# Mutating a minibinder against a SprT-like protein

The target is a SprT-like domain-containing protein from Micrococcales.

Target sequence: MELGEAATTARRLMDEHGLGDWAFGFDRARTRAGLCDFRARRISLSEPLTLRHDAAQVRGTVLHEIAHALVGPGHRHDAVWRAAAVRLGADGEARLRGAPTVEGRWRATCPAGHVHHRHRRPARPVACGRCSRVFDVASLLTWTLDGRPAPMTERYERELALLLRAGVGVRDAGGSGGTRGTSRTSGRTSGRTSGRTSGRTSGWT

Starting binder sequence: NEEGEETPEEFRQMAQIALVILQALLEEFREKKGKSFSELTKDDMLEFIREVRREAKQFSKSLARFIFRFLDELERRLRQ

The two are predicted to dock like this:
Amino acid sequence: MELGEAATTARRLMDEHGLGDWAFGFDRARTRAGLCDFRARRISLSEPLTLRHDAAQVRGTVLHEIAHALVGPGHRHDAVWRAAAVRLGADGEARLRGAPTVEGRWRATCPAGHVHHRHRRPARPVACGRCSRVFDVASLLTWTLDGRPAPMTERYERELALLLRAGVGVRDAGGSGGTRGTSRTSGRTSGRTSGRTSGRTSGWT
Amino acid sequence: NEEGEETPEEFRQMAQIALVILQALLEEFREKKGKSFSELTKDDMLEFIREVRREAKQFSKSLARFIFRFLDELERRLRQ
């Protein structure tokens, strides 16, 4: 939605619902579509998300924030807030569903081509859950920041080193169905002993 | 989001990751002791549990929760 059009929509809805003395503007948020600032008496929309949303999505976000302004602080998304949001013609959801998002600067692509993104540095190593429902070392994600290698935390690197060490051991021994006698306490080890990863060395080059 | 509840998929993966990490840590401990797995005593295993608990603060909070859960169960079995 064009920003000028979004601002006009927001001002009109705010005025219609008794918020004529409240300020409106845009911010640079990449993950939250809107904000209600009680101290500043201001409603704001994410500029990058607003540009990706249609008129219905922008209207829904504005009504969501108007509901916060009307019920006051201390409600978040409780029943009081939800009742107000529904009266305003919003869907009463705490989150905007199905709306376009802004891609995170942190990106990973798994070996099967599944794309993952995050807005903050990933705190821990994980495998691609779309490749397998069970953990598979072969599907461990490697992250880039703005398309380039970037340092991870010491905690991340320690966890990754341990996972890669176990992946080598599992891969070497796992040709016969993984760890034999493995308890089924956490679930399935069926056929997921494919710890064969090219470049299983932990170093980034 | 890593301070809160995981998604169902992330939750399943985290338990498996914690087990894999514990296995790797036990192998490191075994190598430091210079013992085979069959030579590790109950006291060795209790020492291992104490060491991992001290080190678990070096892991993410969500991972540490699963690690502690598994260690608590292991310690309970060792003390029976």
């Amino acid at each position: 939605m064009e920003l000028g059009e979004a601002a006009t929509t927001a001002r009109r809805l705010m005025d219609e619902h008794g918020l004529g003395d409240w300020a409106f503007g845009f911010d640079r948020a990449r993950t939250r579509a809107g904000l209600c600032d009680f101290r500043a008496r201001r409603i704001s929309l994410s500029e990058p998300l607003t540009l990706r949303h249609d008129a219905a999505q922008v209207r829904g976000t504005v009504l969501h924030e108007i509901a916060h302004a009307l019920v006051g602080p201390g409600h978040r998304h409780d029943a009081v807030w939800r009742a107000a949001a529904v009266r305003l013609g919003a869907d009463g959801e705490a989150r905007l569903r199905g709306a376009p998002t802004v891609e995170g600067r942190w990106r990973a692509t798994c070996p099967a081509g599944h794309v993952h993104h995050r807005h903050r540095r990933p705190a821990r190593p994980v495998a691609c859950g779309r490749c397998s429902r069970v953990f598979d070392v072969a599907s461990l994600l490697t992250w880039t920041l703005d398309g380039r290698p970037a340092p991870m935390t010491e905690r991340y690197e320690r966890e990754l080193a341990l996972l890669l060490r176990a992946g080598v051991g599992v891969r070497d021994a796992g040709g016969s169905g993984g760890t034999r006698g493995t308890s089924r306490t956490s679930g399935r080890t069926s056929g997921r002993t494919s710890g064969r990863t090219s470049g299983r060395t932990s170093g980034w080059t | 989001n890593e301070e809160g509840e995981e998604t169902p998929e992330e939750f399943r993966q985290m338990a498996q990751i914690a087990l894999v990490i514990l296995q790797a840590l036990l192998e490191e401990f075994r190598e430091k002791k210079g013992k085979s797995f069959s030579e590790l005593t109950k006291d060795d295993m209790l020492e291992f549990i104490r060491e991992v608990r001290r080190e678990a603060k070096q892991f993410s909070k969500s991972l540490a929760r699963f690690i502690f859960r598994f260690l608590d169960e292991l310690e309970r079995r060792l003390r029976q």

All structures and binding outcomes here are computed predictions, untested by experiment.

## Mutant 1: Q58N/F59Y

Binder Q58 grazes target R155, while binder F59 lies against target E159 and L162 and hydrogen-bonds to R155 through its backbone. Should we expect Q58N/F59Y to leave binding intact, or change it?

Prediction: Change it, for the worse. N58 gains a backbone hydrogen bond to target R155, but binder K57 and Y59 lose theirs, and Y59 keeps only target L162. The added hydroxyl may fit poorly, though either mutation could be responsible. The starting design remains the parent sequence.

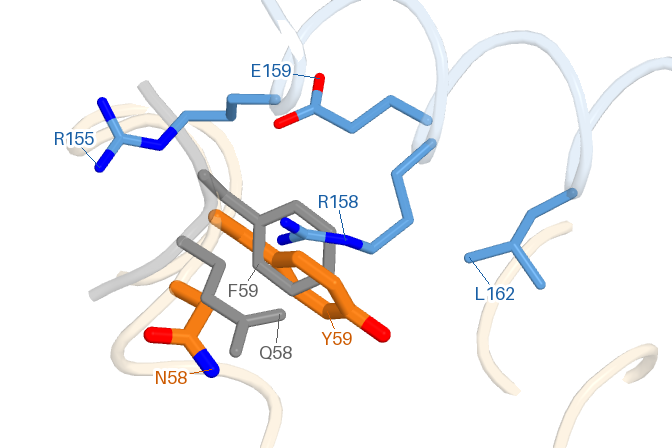
Q58N/F59Y, with old side chains gray, new ones orange, and target R155, R158, E159 and L162 blue. The close-ups each come from a single predicted structure, whose polar contacts are dashed; some don't hold up in repeat predictions, and the text doesn't count them.

## Mutant 2: A15P

A15, in the binder's first helix, makes no lasting contact with the target. Does A15P render the binder less effective in the model?

Prediction: No, more effective. P15 has no stable target partner either, so contacts do not explain the gain. Proline can bend a helix, which may account for the accompanying shift in the binder's position. A15P joins the parent sequence.

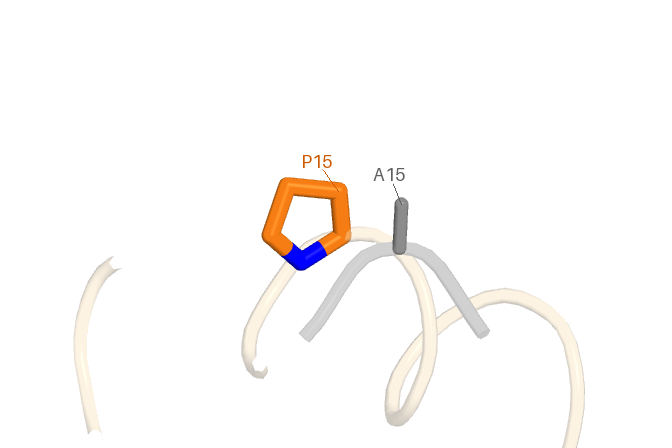
A15P, with no target residue near enough to show.

## Mutant 3: I17L/A24T

Along the same helix, I17 rests on target F135 and L163, and A24 on target L162. Would I17L/A24T strengthen the predicted grip?

Prediction: No, binding stays roughly where it was. L17 keeps both hydrophobic partners. T24 adds a hydrogen bond to the backbone of target L162 and reaches R165, while binder E6 loses its salt bridge to target R124. Gains and losses may cancel, and neither mutation is kept.

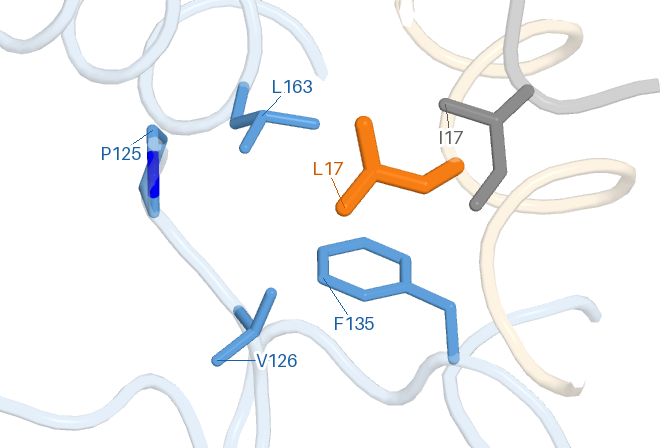
I17L beside target P125, V126, F135 and L163.

## Mutant 4: E9D

Binder E9, early in the first helix, leans on G129 in a target loop. Briefly: E9D and predicted binding?

Prediction: No appreciable effect. D9 retains the charge and still meets target G129, suggesting that this contact does not need glutamate's extra length. The parent sequence keeps E9.

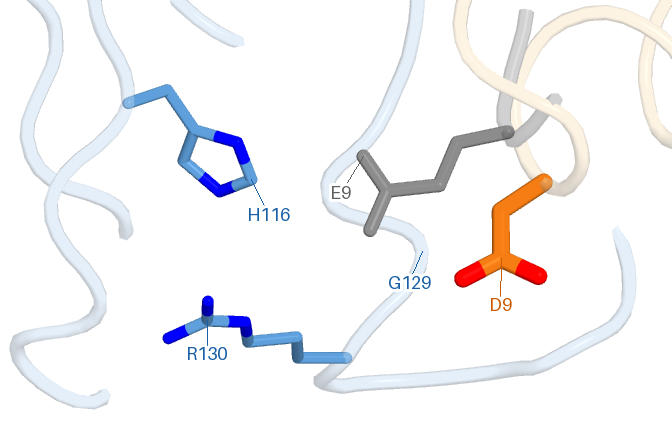
E9D near target H116, G129 and R130.

## Mutant 5: E9F/E28D

Binder E9 touches target G129. At the helix's other end, E28 forms a salt bridge with target R158 and lies against R165. Should we expect E9F/E28D to preserve binding, or alter it?

Prediction: Alter it, for the worse. The binder shifts, F9 meets target C128 and G129, and D28 pairs with target R165 instead of R158. The bulky ring or the shorter acid may seat the helix less well. Both mutations are dropped.

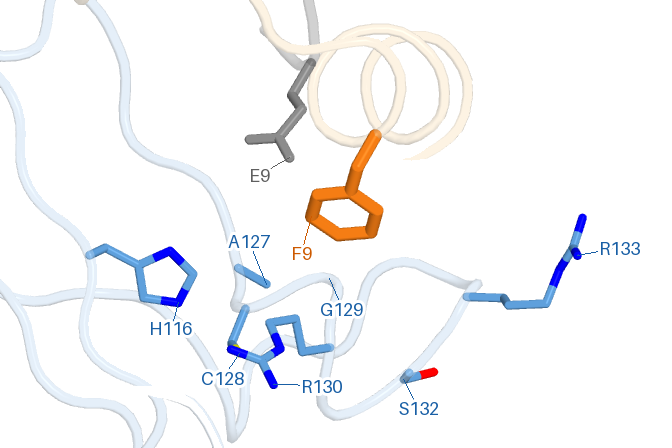
E9F by target H116 and the loop containing C128 and G129.

## Mutant 6: Q16G/A24Q

In the first helix, binder Q16 touches target F135 and hydrogen-bonds to its backbone, while binder A24 sits against target L162. Does Q16G/A24Q make predicted binding less effective?

Prediction: No, more effective. G16 only brushes target F135, but Q24 reaches target R165 and A166. The binder resettles, giving up salt bridges from E6 and E28. Glutamine's reach at 24 or the space freed at 16 may outweigh those losses. Both mutations enter the parent sequence.

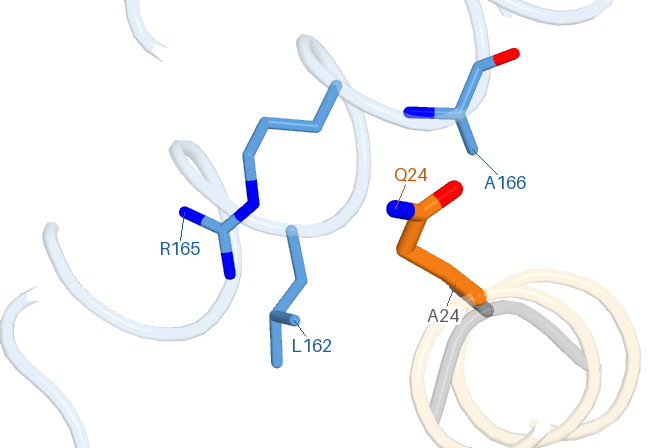
A24Q alongside target L162, R165 and A166.

## Mutant 7: I21P/K57Y

Binder I21 nestles among E159, L162 and L163 on a target helix. K57, in the binder's second helix, skims target R155. Would I21P/K57Y strengthen the modelled grip?

Prediction: No, it weakens the grip greatly. The binder cannot be placed reliably, so its new contacts are unknown. Proline plausibly removes hydrophobic packing and distorts the helix where it faces the target, although K57Y may contribute. The parent sequence stands.

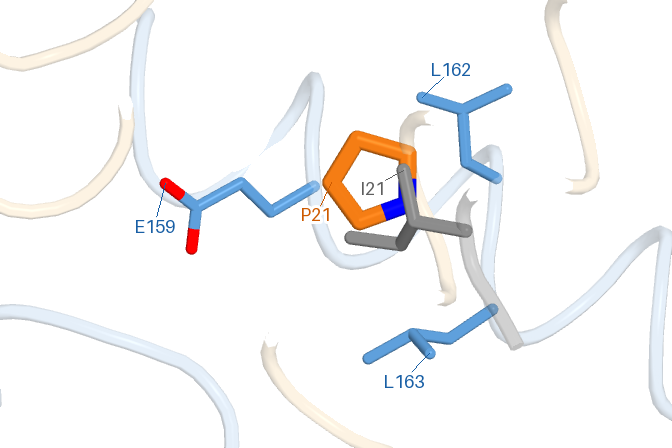
I21P overlaid on the parent's pose, near target E159, L162 and L163.

## Mutant 8: V20D

V20, in the binder's first helix, contacts the hydrophobic side chains of target F135 and L163. In short: V20D and expected binding?

Prediction: Impairs it severely. The binder adopts a different placement, where D20 forms a salt bridge with target R87. Burying a charge against F135 and L163 probably costs too much, since neither side chain can replace the water that aspartate would lose. V20 stays.

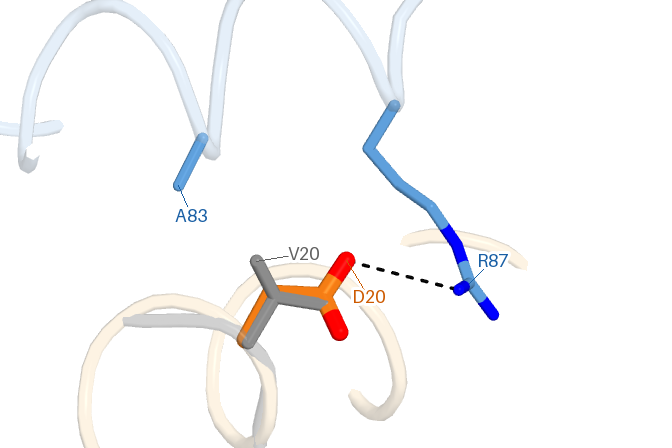
V20D near target A83 and R87, with the parent overlaid on the new pose.

## Mutant 9: I17S/L63T

Binder I17 touches target V126, F135 and L163, and L63 in the binder's third helix rests against target E159. Should we expect I17S/L63T to leave binding as it is, or change it?

Prediction: Change it, for the better. S17 keeps only target F135, while T63 adds a hydrogen bond to target E159. As the binder shifts, its E5 engages target R118 and H119, though its E3 and E10 lose salt bridges to target R155 and R124. Threonine's hydroxyl probably suits the acidic partner, and serine may allow closer seating, but their effects cannot be separated. Both are carried forward.

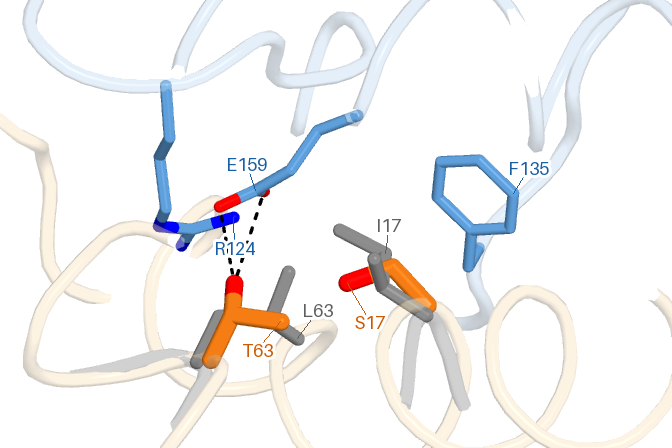
I17S/L63T with target R124, F135 and E159, the parent overlaid on the new pose.

## Mutant 10: E3D/G4L

In the binder's opening loop, E3 touches target A123 and G4 has no consistent partner. Does E3D/G4L render the modelled binder less effective?

Prediction: No, about equally effective. D3 loses hold of target A123, and L4 only grazes target R120. These loop positions seem to contribute little, and the parent sequence is unchanged.

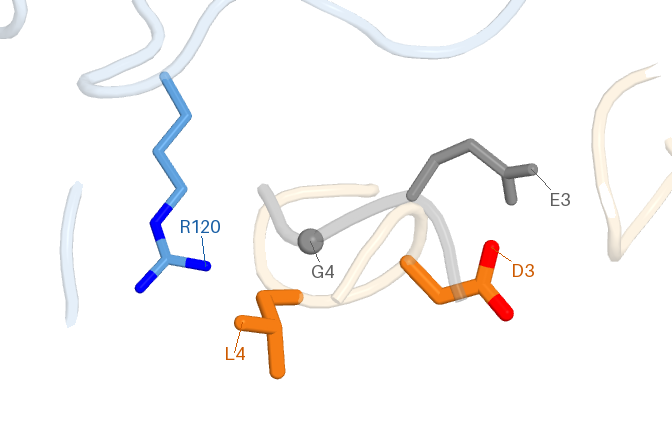
E3D/G4L near target R120, with the parent superimposed on the new pose.

## Mutant 11: Q13L/I21L

In the first helix, binder Q13 hydrogen-bonds to the backbone of target S132 and V134 and lies against V134 and F135. Binder I21 meets target E159, L162 and L163. Would Q13L/I21L tighten the predicted grip?

Prediction: No, it loosens the grip greatly. The binder docks differently, with L21 keeping the same partners and L13 making no lasting contact. Leucine's side chain cannot form glutamine's hydrogen bonds, a likely cause, though the altered shape at 21 may also matter. Neither mutation is retained.

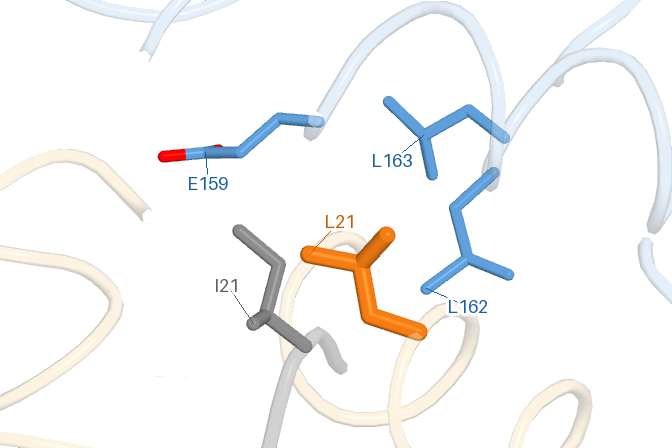
I21L against target E159, L162 and L163.

## Mutant 12: Q24R

Binder Q24 lies along target L162, R165 and A166, hydrogen-bonding to the backbone of A166. Briefly: Q24R and computed binding?

Prediction: Impairs it. R24 still touches target L162 and R165, but loses A166 and brings its positive charge close to that of R165. Repulsion and the missing hydrogen bond probably explain the decline. The parent sequence keeps Q24.

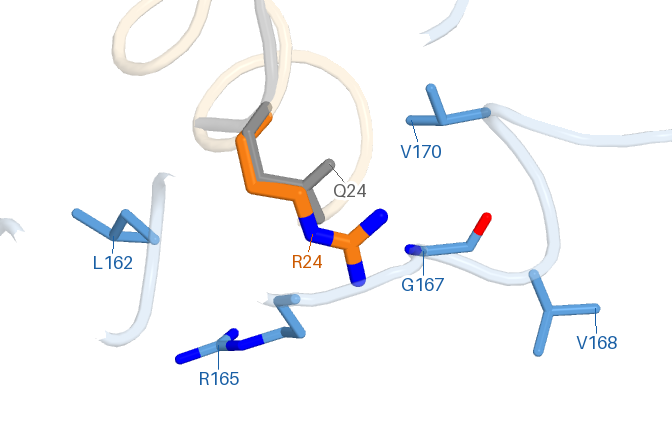
Q24R near target L162, R165 and G167, with the parent overlaid on the new pose.

## Mutant 13: E5H/F59Y

Binder E5, in the opening loop, makes hydrogen bonds with target R118, H119 and R120. Binder F59 covers target R158, E159 and L162, its backbone bonding to R155. Should we expect E5H/F59Y to leave binding intact, or change it?

Prediction: Change it, much for the worse. No dependable arrangement of the complex emerges, leaving no contacts to interpret. Histidine may disrupt the loop's hydrogen bonds, but F59Y also appears in the unfavorable first mutant, so both are suspects. Neither is adopted.

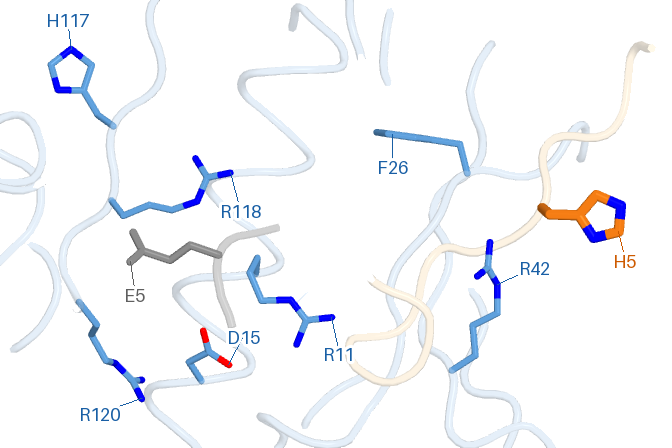
E5H overlaid on the parent's pose, with target residues including H117, R118 and R120.

## Mutant 14: E10R/I21V

In the first helix, binder E10 forms a salt bridge with target R118 and touches V126, while binder I21 spans target E159, L162 and L163. Does E10R/I21V make predicted binding less effective?

Prediction: Yes, far less effective. The binder takes a different position, where R10 has no stable partner and V21 retains only target L163. Reversing the charge probably turns attraction to target R118 into repulsion, and the smaller valine may fill its site less well. The parent sequence is retained.

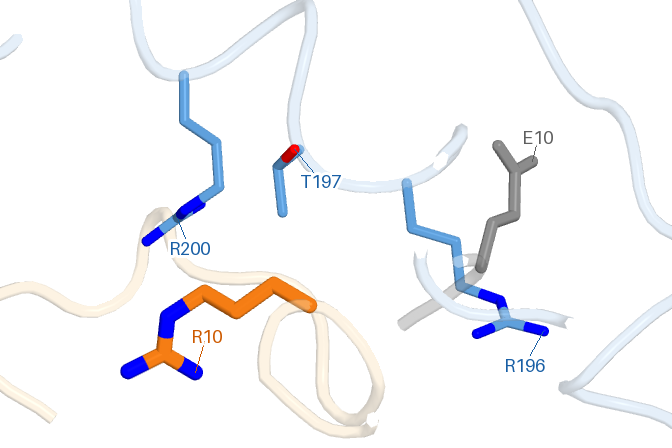
E10R with target R196, T197 and R200, the parent superimposed on the new pose.

## Mutant 15: F59L

F59, in the loop between the binder's second and third helices, rests on target R158, E159 and L162 and makes a backbone hydrogen bond to R155. Would F59L strengthen the expected grip?

Prediction: No, binding stays about level. L59 preserves all those contacts, although the binder shifts and its Q24 leaves target L162. A large hydrophobic side chain appears sufficient here, even without a ring. F59 remains in the parent sequence.

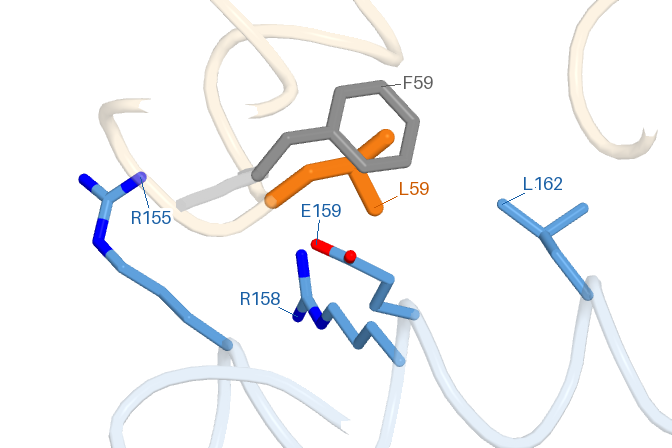
F59L among target R155, R158, E159 and L162.

## Mutant 16: T7S/F59V

T7, in the binder's opening loop, lightly brushes target R118, while binder F59 contacts target R155, R158, E159 and L162. In short: T7S/F59V and predicted binding?

Prediction: Impairs it. S7 still brushes target R118. V59 keeps target R155 and E159 but loses R158 and L162, and binder Q24 loses target L162 and its hydrogen bond to A166. Valine is probably too short where leucine suffices, though T7S is not tested alone. Neither mutation is kept.

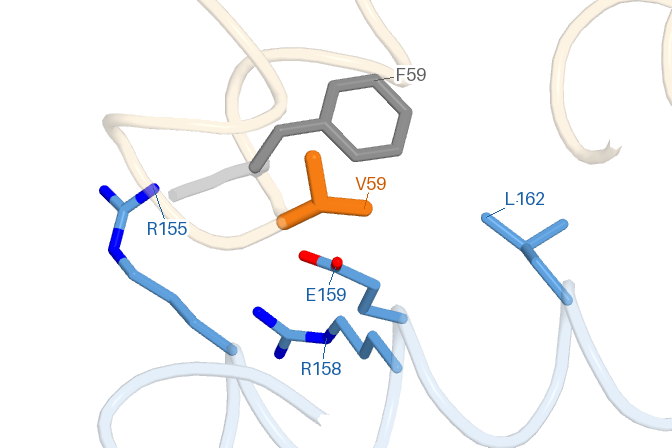
F59V beside target R155, R158, E159 and L162.

## What the target wants from a binder

The best design is mutant 9, which carries A15P/Q16G/I17S/A24Q/L63T. It has a confidently modelled interface and is predicted to bind far better than the start.

Final binder sequence: NEEGEETPEEFRQMPGSALVILQQLLEEFREKKGKSFSELTKDDMLEFIREVRREAKQFSKSTARFIFRFLDELERRLRQ

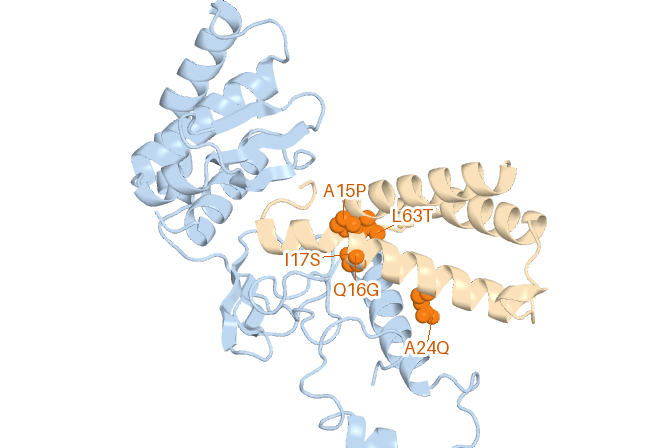
The final complex, with the target pale blue, the binder pale orange and side chains that differ from the start as orange spheres.

The predictions favor a hydrophobic center, with binder V20 against target F135 and L163, binder I21 against target L162 and L163, and phenylalanine or leucine at binder position 59 covering target R158, E159 and L162.

Around that center, they favor polar side chains with partners. Binder Q13 and Q24 hydrogen-bond to the target's backbone, binder T63 bonds to target E159, and the binder's acidic E5 and E10 sit by target R118. Proline at binder position 15 helps for unclear reasons, small residues fit at 16 and 17, and positions 3 and 4 appear tolerant. Several of these preferences rest on paired mutations and remain tentative.

The clearest things to avoid in the binder are aspartate at 20 and arginine at 24, beside target R165. With less certainty about individual causes, the predictions also disfavor replacing I21, removing the polar group at 13, reversing the charge at 10, and placing valine or tyrosine at 59.